Student: Which surface of the target does this nanobody cover?

Tutor: A mostly helical face of a helix-turn-helix transcriptional regulator from Parachlamydiales, with hydrophobic patches bordered by polar side chains. All structures and outcomes here are a model's predictions, plausible but never measured.

Student: The target is: MSVDRFIEECFGDLPRWAVTLQGLRNREGLTQKKLGEIIGVEQTNISKMEWGKRHIGKQLAMRIAKVFDIDYRLFL

The starting nanobody, numbered sequentially along its chain, is: QVQLQESGGGLVQPGGSLRLSCAASGRTSNILFMSWFRQAPGKEREFVAVAAWDDDDAFYADSVQGRFTVSRDDAKNTVYLQMNSLKPEDTAVYYCAILTLNITGVLEVYWGQGTQVTVSA

In silico complex, binder last:
């Protein structure tokens, strides 16, 4: 089973970047509110991004990537 | 480099219960989600449940909602599937799977070898 099929089965049509953000936040034990405090974003915007309702802009992607020590392009 | 070992399968009567275990070893720090899938004879492998590695929240397939529960023991790097009110339709090989994000930023899926669950009168 491909990675894309796995994500579809578990999360529906949620984009890879949304699944990745949600997984990383939970792995680090951060609430949406706490992550928002770290990167300067309202909790509701974190929720929208994790549910694929709001894209992550380049500048915000870079701040998020710094928190998780990953390549920001994973969020674009 | 993550190894998964399922256990706890067996034969059980309808209405019975089983608890499956999935122990992870190796590079477990890369794990984002752990999940359970199953495959009945002659059918495609199907989703059962998924949970974040460090989160209490889980999502379930409609067919098992309210009967199956995922739980976790972080000290043992082990996830469990508690299966209650088992039906013959639950007969399948159950697979543990994990979604990982490796150091080069690539998402990968790793699978266990499976454990047989048989629900029969």
């Amino acid at each position: 089973m491909s990675v894309d099929r796995f994500i579809e089965e578990c999360f529906g049509d949620l984009p890879r970047w949304a699944v990745t953000l949600q997984g990383l936040r939970n792995r680090e034990g951060l609430t949406q509110k706490k992550l928002g405090e770290i990167i300067g974003v309202e909790q509701t915007n974190i929720s929208k991004m994790e549910w694929g309702k709001r894209h992550i802009g380049k500048q915000l992607a870079m701040r998020i990537a710094k928190v998780f020590d990953i390549d920001y392009r994973l969020f674009l | 480099q993550v190894q998964l070992q399922e256990s706890g399968g067996g034969l059980v009567q309808p209405g019975g219960s089983l608890r499956l275990s999935c122990a992870a070893s190796g590079r477990t720090s890369n794990i984002l989600f752990m999940s359970w899938f199953r495959q009945a004879p002659g059918k495609e492998r199907e989703f059962v449940a998924v949970a974040a590695w460090d989160d209490d929240d889980a999502f379930y397939a409609d067919s098992v909602q309210g009967r199956f529960t995922v739980s976790r023991d972080d000290a043992k790097n082990t996830v469990y599937l508690q299966m209650n009110s088992l039906k013959p339709e639950d007969t399948a090989v159950y697979y543990c799977a994990i979604l990982t994000l490796n150091i080069t930023g690539v998402l990968e899926v790793y699978w266990g070898q499976g454990t047989q669950v048989t629900v029969s009168a």

How does F59L in CDR2 look for binding?

Tutor: Unremarkable, with predicted binding about unchanged. Binder Phe59 lies against target Trp51, whereas leucine meets target Phe11. One hydrophobic contact seems to replace another, and we keep the starting design.

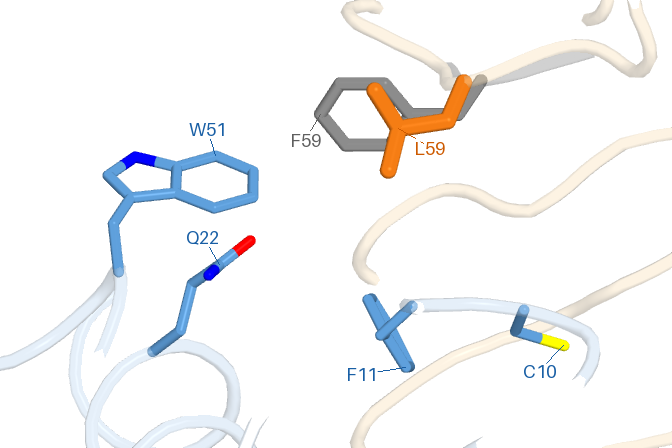
F59L near target Phe11 and Trp51, with the old side chain gray, the new one orange and target residues blue. Here and below, any dashes link polar atoms that lie close in one sampled model; the description keeps to bonds found in a majority of the models.

Student: Would swapping in V109W, in CDR3, improve our hit?

Tutor: No, a predicted setback. Tryptophan keeps valine's contacts with target Val3 and Phe6 and hydrogen-bonds to the Met1 backbone. But binder Trp111 loses Met1 and Phe6, so the larger ring may crowd out its neighbor.

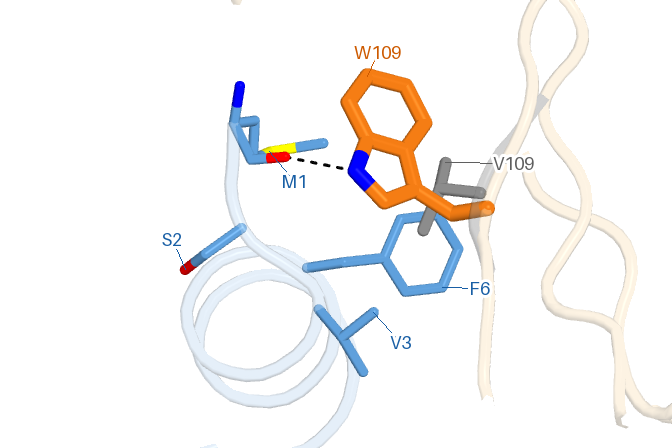
V109W beside target Met1, Val3 and Phe6.

Student: What follows from F33N, L99G and L107A together?

Tutor: Decline, and a large one: the model cannot place this mutant reliably. The original side chains touch target Phe11, Val19, Gln22 and Gly23 (position 33), Phe6 (99) and Arg16 (107). Much hydrophobic surface goes at once, so no single mutation can be blamed.

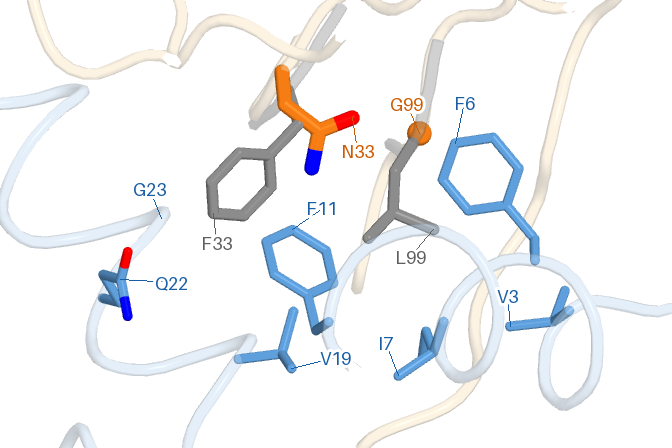
F33N and L99G laid onto the earlier pose, near target Phe6, Phe11 and Val19.

Student: Are L32V, S35L and L107S tolerated together?

Tutor: No, much predicted affinity is lost. Binder Val32 gives up target Leu24 while gaining Arg27 and Asn26, Leu35 adds target Cys10, and Ser107 only grazes Arg16. Framework Phe37 and Phe47 both lose target Glu9, suggesting a poorer overall fit.

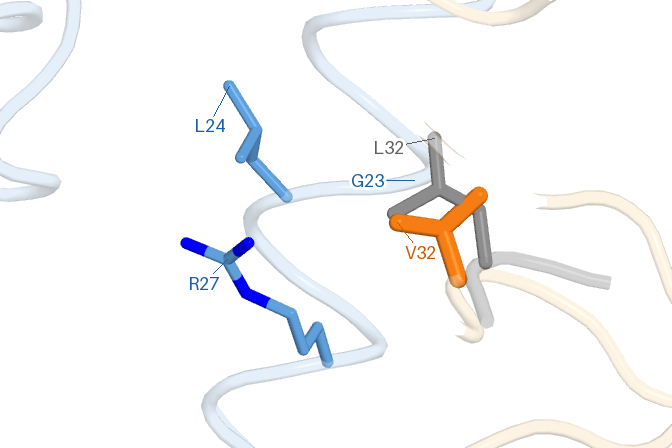
L32V beside target Gly23, Leu24 and Arg27.

Student: How do F33D, D54E and L101Y look together?

Tutor: Poor; modelled binding deteriorates. Binder Glu54 gains a salt bridge to target Arg25 and Tyr101 a hydrogen bond to Arg27, but Asp33 retains only target Phe11. A charge beside that hydrophobic patch could be costly, though this mutant doesn't isolate it.

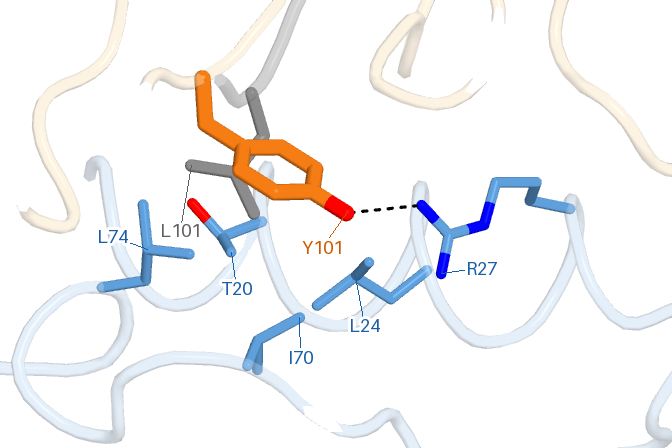
L101Y among target Leu24, Arg27, Ile70 and Leu74.

Student: Would L99S alone improve our hit?

Tutor: No, a major predicted setback, with no dependable placement. Leu99 in CDR3 rests on target Phe6, and a small polar serine probably leaves that ring poorly covered.

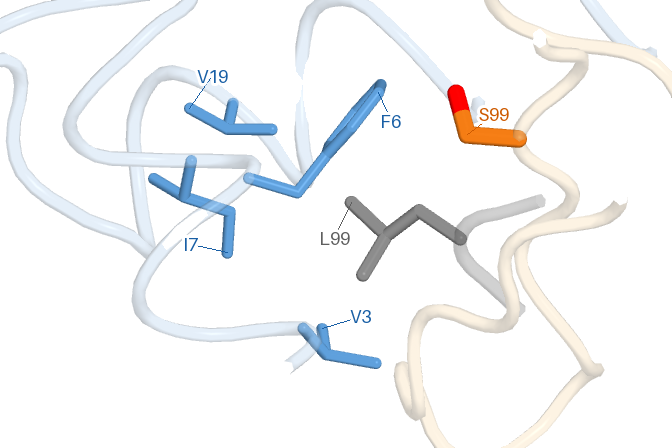
L99S near target Val3, Phe6 and Ile7.

Student: A verdict on the effect of F33N alone, in CDR1?

Tutor: None, or nearly, in the prediction. Asparagine keeps only target Phe11, but the nanobody shifts, bringing its Ala97 onto target Phe6 and its Asn102 into a backbone hydrogen bond with Arg27. These may compensate. The starting design remains the best so far.

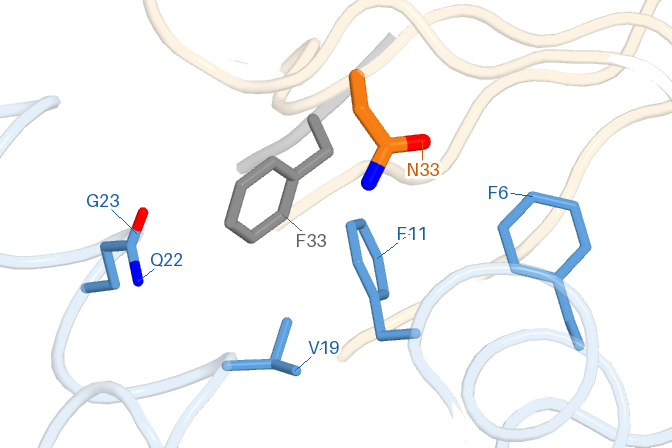
F33N near target Phe11, Val19, Gln22 and Gly23.

Student: Is L101R tolerated without loss of affinity?

Tutor: No, predicted affinity falls sharply, and no convincing complex emerges. Leu101 in CDR3 sits against target Leu24 and Leu74, a greasy spot that presumably cannot accommodate a long, charged side chain.

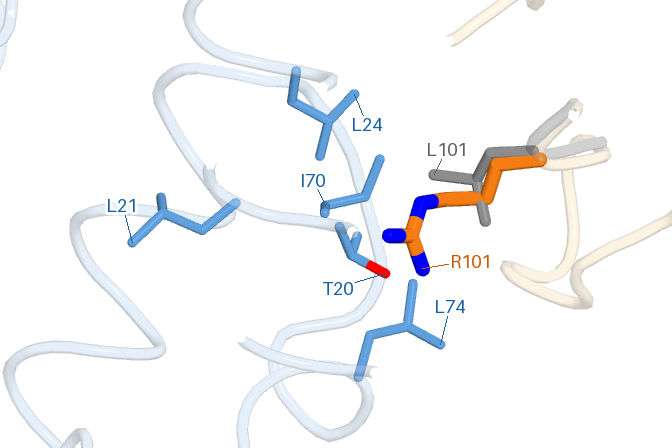
L101R laid onto the earlier pose, near target Leu24, Ile70 and Leu74.

Student: How do G105A, L107W and V109W look together?

Tutor: Poor; predicted binding weakens. Binder Ala105 settles against target Leu74, and Trp107 adds Val3 and Thr20. Yet binder Trp109 and Trp111 both end up off target Phe6, which may outweigh those gains.

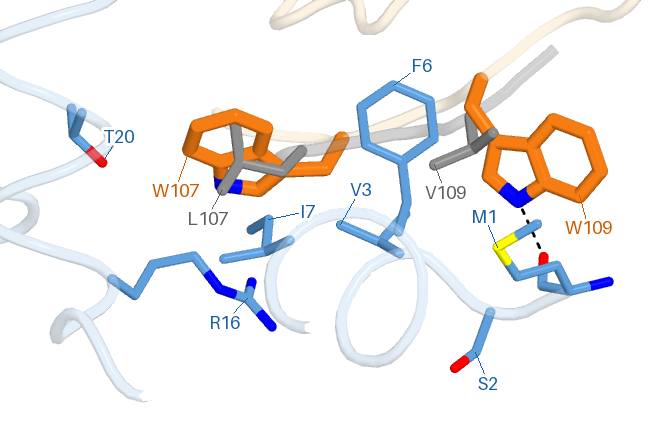
L107W and V109W near target Met1, Val3, Phe6, Arg16 and Thr20.

Student: Would swapping in L32F, in CDR1, improve our hit?

Tutor: Yes, a large predicted improvement. Phenylalanine keeps leucine's contacts with target Gly23 and Leu24, extends to Thr20 and Arg27, and gains a backbone hydrogen bond with Asn26. Binder Asn30 also hydrogen-bonds to Arg27. Glycine has no side chain, so the helix probably offers a hollow that the ring fills. This becomes the best design so far.

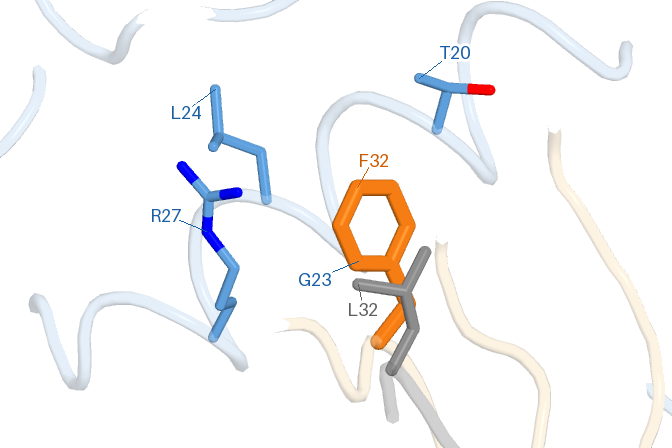
L32F against target Thr20, Gly23, Leu24 and Arg27.

Student: A verdict on F32S on that new background?

Tutor: Decline, predicted to be steep. Serine hydrogen-bonds to the target's Gly23 backbone but abandons Thr20, Leu24 and Arg27, and the nanobody shifts. That bond seems a poor substitute for the ring.

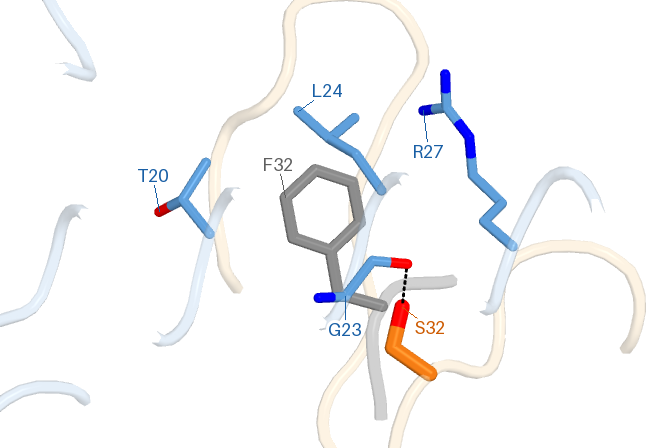
F32S near target Thr20, Gly23, Leu24 and Arg27.

Student: Is G105Y in CDR3 tolerated?

Tutor: No, predicted affinity is lost. Glycine hardly reaches target Leu74, while tyrosine touches Ile70, Asp71 and Leu74. However, binder Phe33 loses target Val19 and binder Val50 loses Phe11, so bulk at this edge may disturb the center.

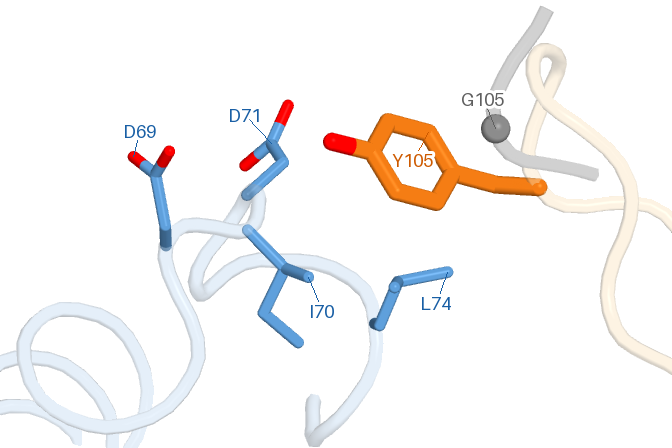
G105Y beside target Ile70, Asp71 and Leu74.

Student: How do S35V, W53V and F59L look together?

Tutor: Promising: predicted binding improves. Binder Val35 adds target Cys10 to Phe6, and Leu59 now meets Phe11 and Trp51. Val53 sheds tryptophan's contacts with target Leu30 and Thr31 but keeps the backbone hydrogen bond to Asn26. The hydrophobic fit may be closer, though the credit cannot be divided. All three join Phe32 in the best design so far.

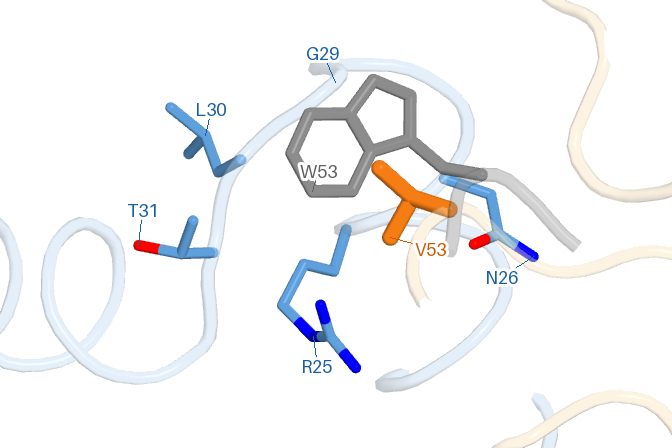
W53V near target Asn26, Gly29, Leu30 and Thr31.

Student: Would adding F33L, D57M and L99E improve our hit?

Tutor: No, a severe predicted setback, leaving the binding position uncertain. Binder Met57 cannot make aspartate's salt bridge to target Arg25, Glu99 brings charge where leucine touched target Phe6 and Ile7, and Leu33 lacks the ring that met Phe11. Any could contribute.

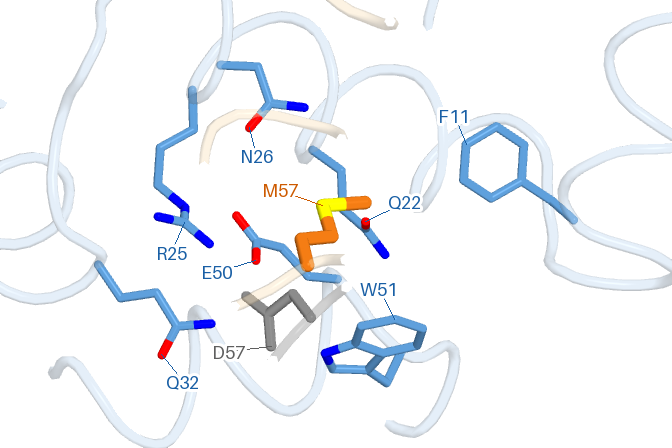
D57M laid onto the earlier pose, near target Arg25, Glu50 and Trp51.

Student: A verdict on F33A?

Tutor: Decline, a large one in the model. Alanine scarcely reaches target Phe11. The nanobody shifts, and its Phe32 moves toward the vacancy, losing target Leu24 and Asn26. Asparagine was tolerated here in the starting design, so either alanine is too small or this background is less forgiving.

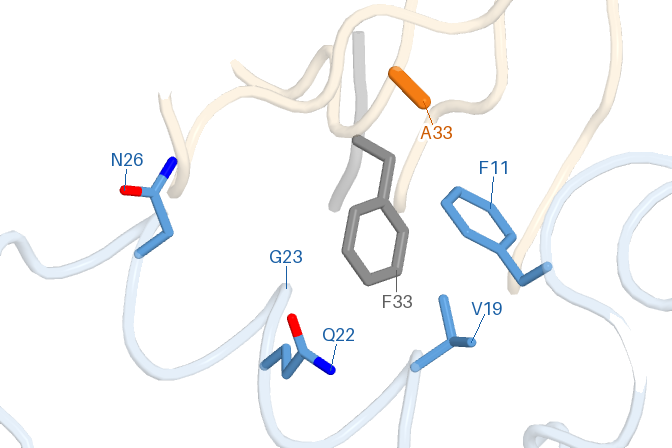
F33A near target Phe11, Val19, Gln22 and Gly23.

Student: Are N30G, F32V and V109I tolerated together?

Tutor: No, expected affinity drops greatly. Binder Gly30 loses the hydrogen bond to target Arg27, Val32 loses Leu24 and Arg27, and the pose moves. Ile109 keeps valine's partners, which points tentatively to the CDR1 mutations.

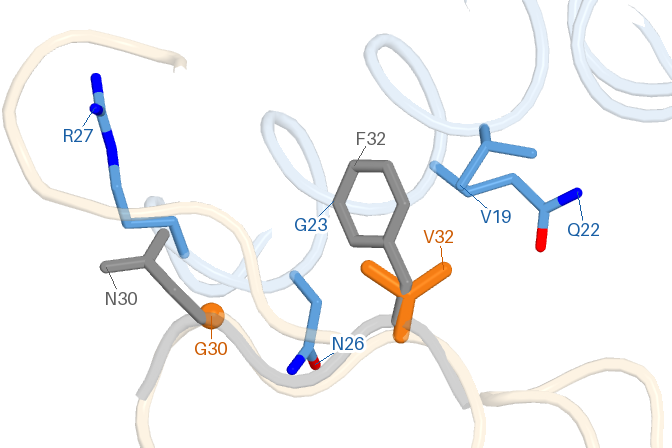
F32V and N30G near target Gly23, Asn26 and Arg27, with the old binder laid onto the new pose.

Student: How does N30Q look for binding?

Tutor: Very poor; predicted binding deteriorates markedly. Glutamine only brushes target Arg27, losing asparagine's hydrogen bond, and binder Phe32 loses its backbone bond to target Asn26. One extra carbon apparently spoils the geometry.

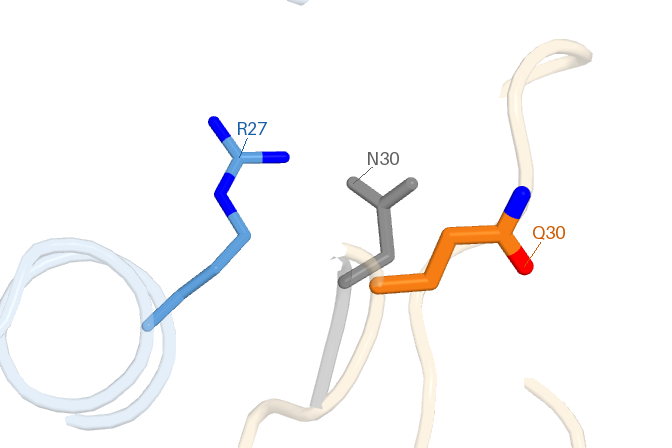
N30Q beside target Arg27.

Student: Would F32V alone improve our hit?

Tutor: No, a large predicted setback. Valine still touches target Gly23 and Arg27, but loses Leu24 and the bond to Asn26, while binder Asn30 loses its bond to Arg27. Being hydrophobic seems insufficient here without the reach.

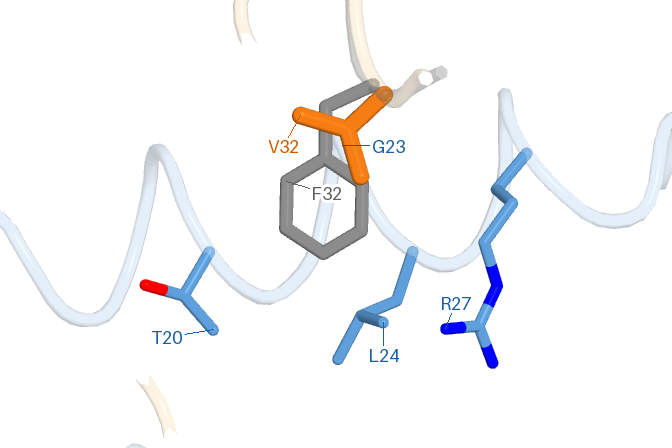
F32V near target Gly23, Leu24 and Arg27.

Student: Which design is best overall?

Tutor: The one carrying L32F, S35V, W53V and F59L, predicted with a confident interface to bind far better than the start: QVQLQESGGGLVQPGGSLRLSCAASGRTSNIFFMVWFRQAPGKEREFVAVAAVDDDDALYADSVQGRFTVSRDDAKNTVYLQMNSLKPEDTAVYYCAILTLNITGVLEVYWGQGTQVTVSA

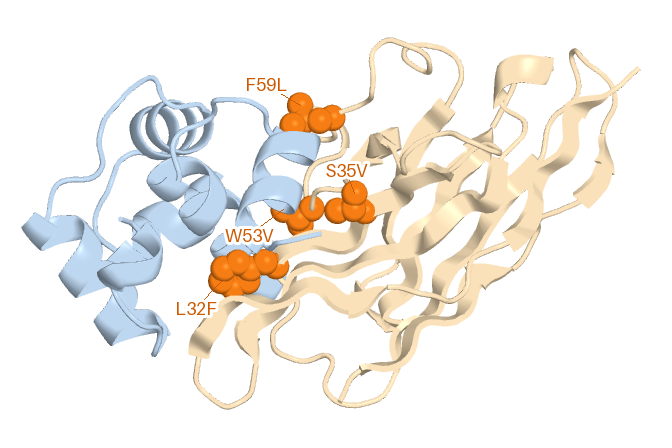
The final complex, with the target pale blue, the binder pale orange and side chains that differ from the start as orange spheres.

Student: So what does this target want from a binder?

Tutor: The predictions favor an aromatic ring at binder position 32 over target Gly23 and Leu24, with Asn30 hydrogen-bonding to target Arg27. They favor leucine at 99 against target Phe6 and at 101 against Leu74, and more than an alanine at 33, where phenylalanine covers target Phe11 and Val19.

Around these, the best design spreads its Val35, Phe37, Phe47, Val50 and Leu59 over target Phe6, Cys10 and Phe11, and pairs its Asp54 and Asp57 with target Arg25, though those roles are less directly tested.

The predictions disfavor small side chains at 32, serine at 99, arginine at 101, glutamine at 30, and bulky rings at 105 or 109, where new contacts come with losses elsewhere.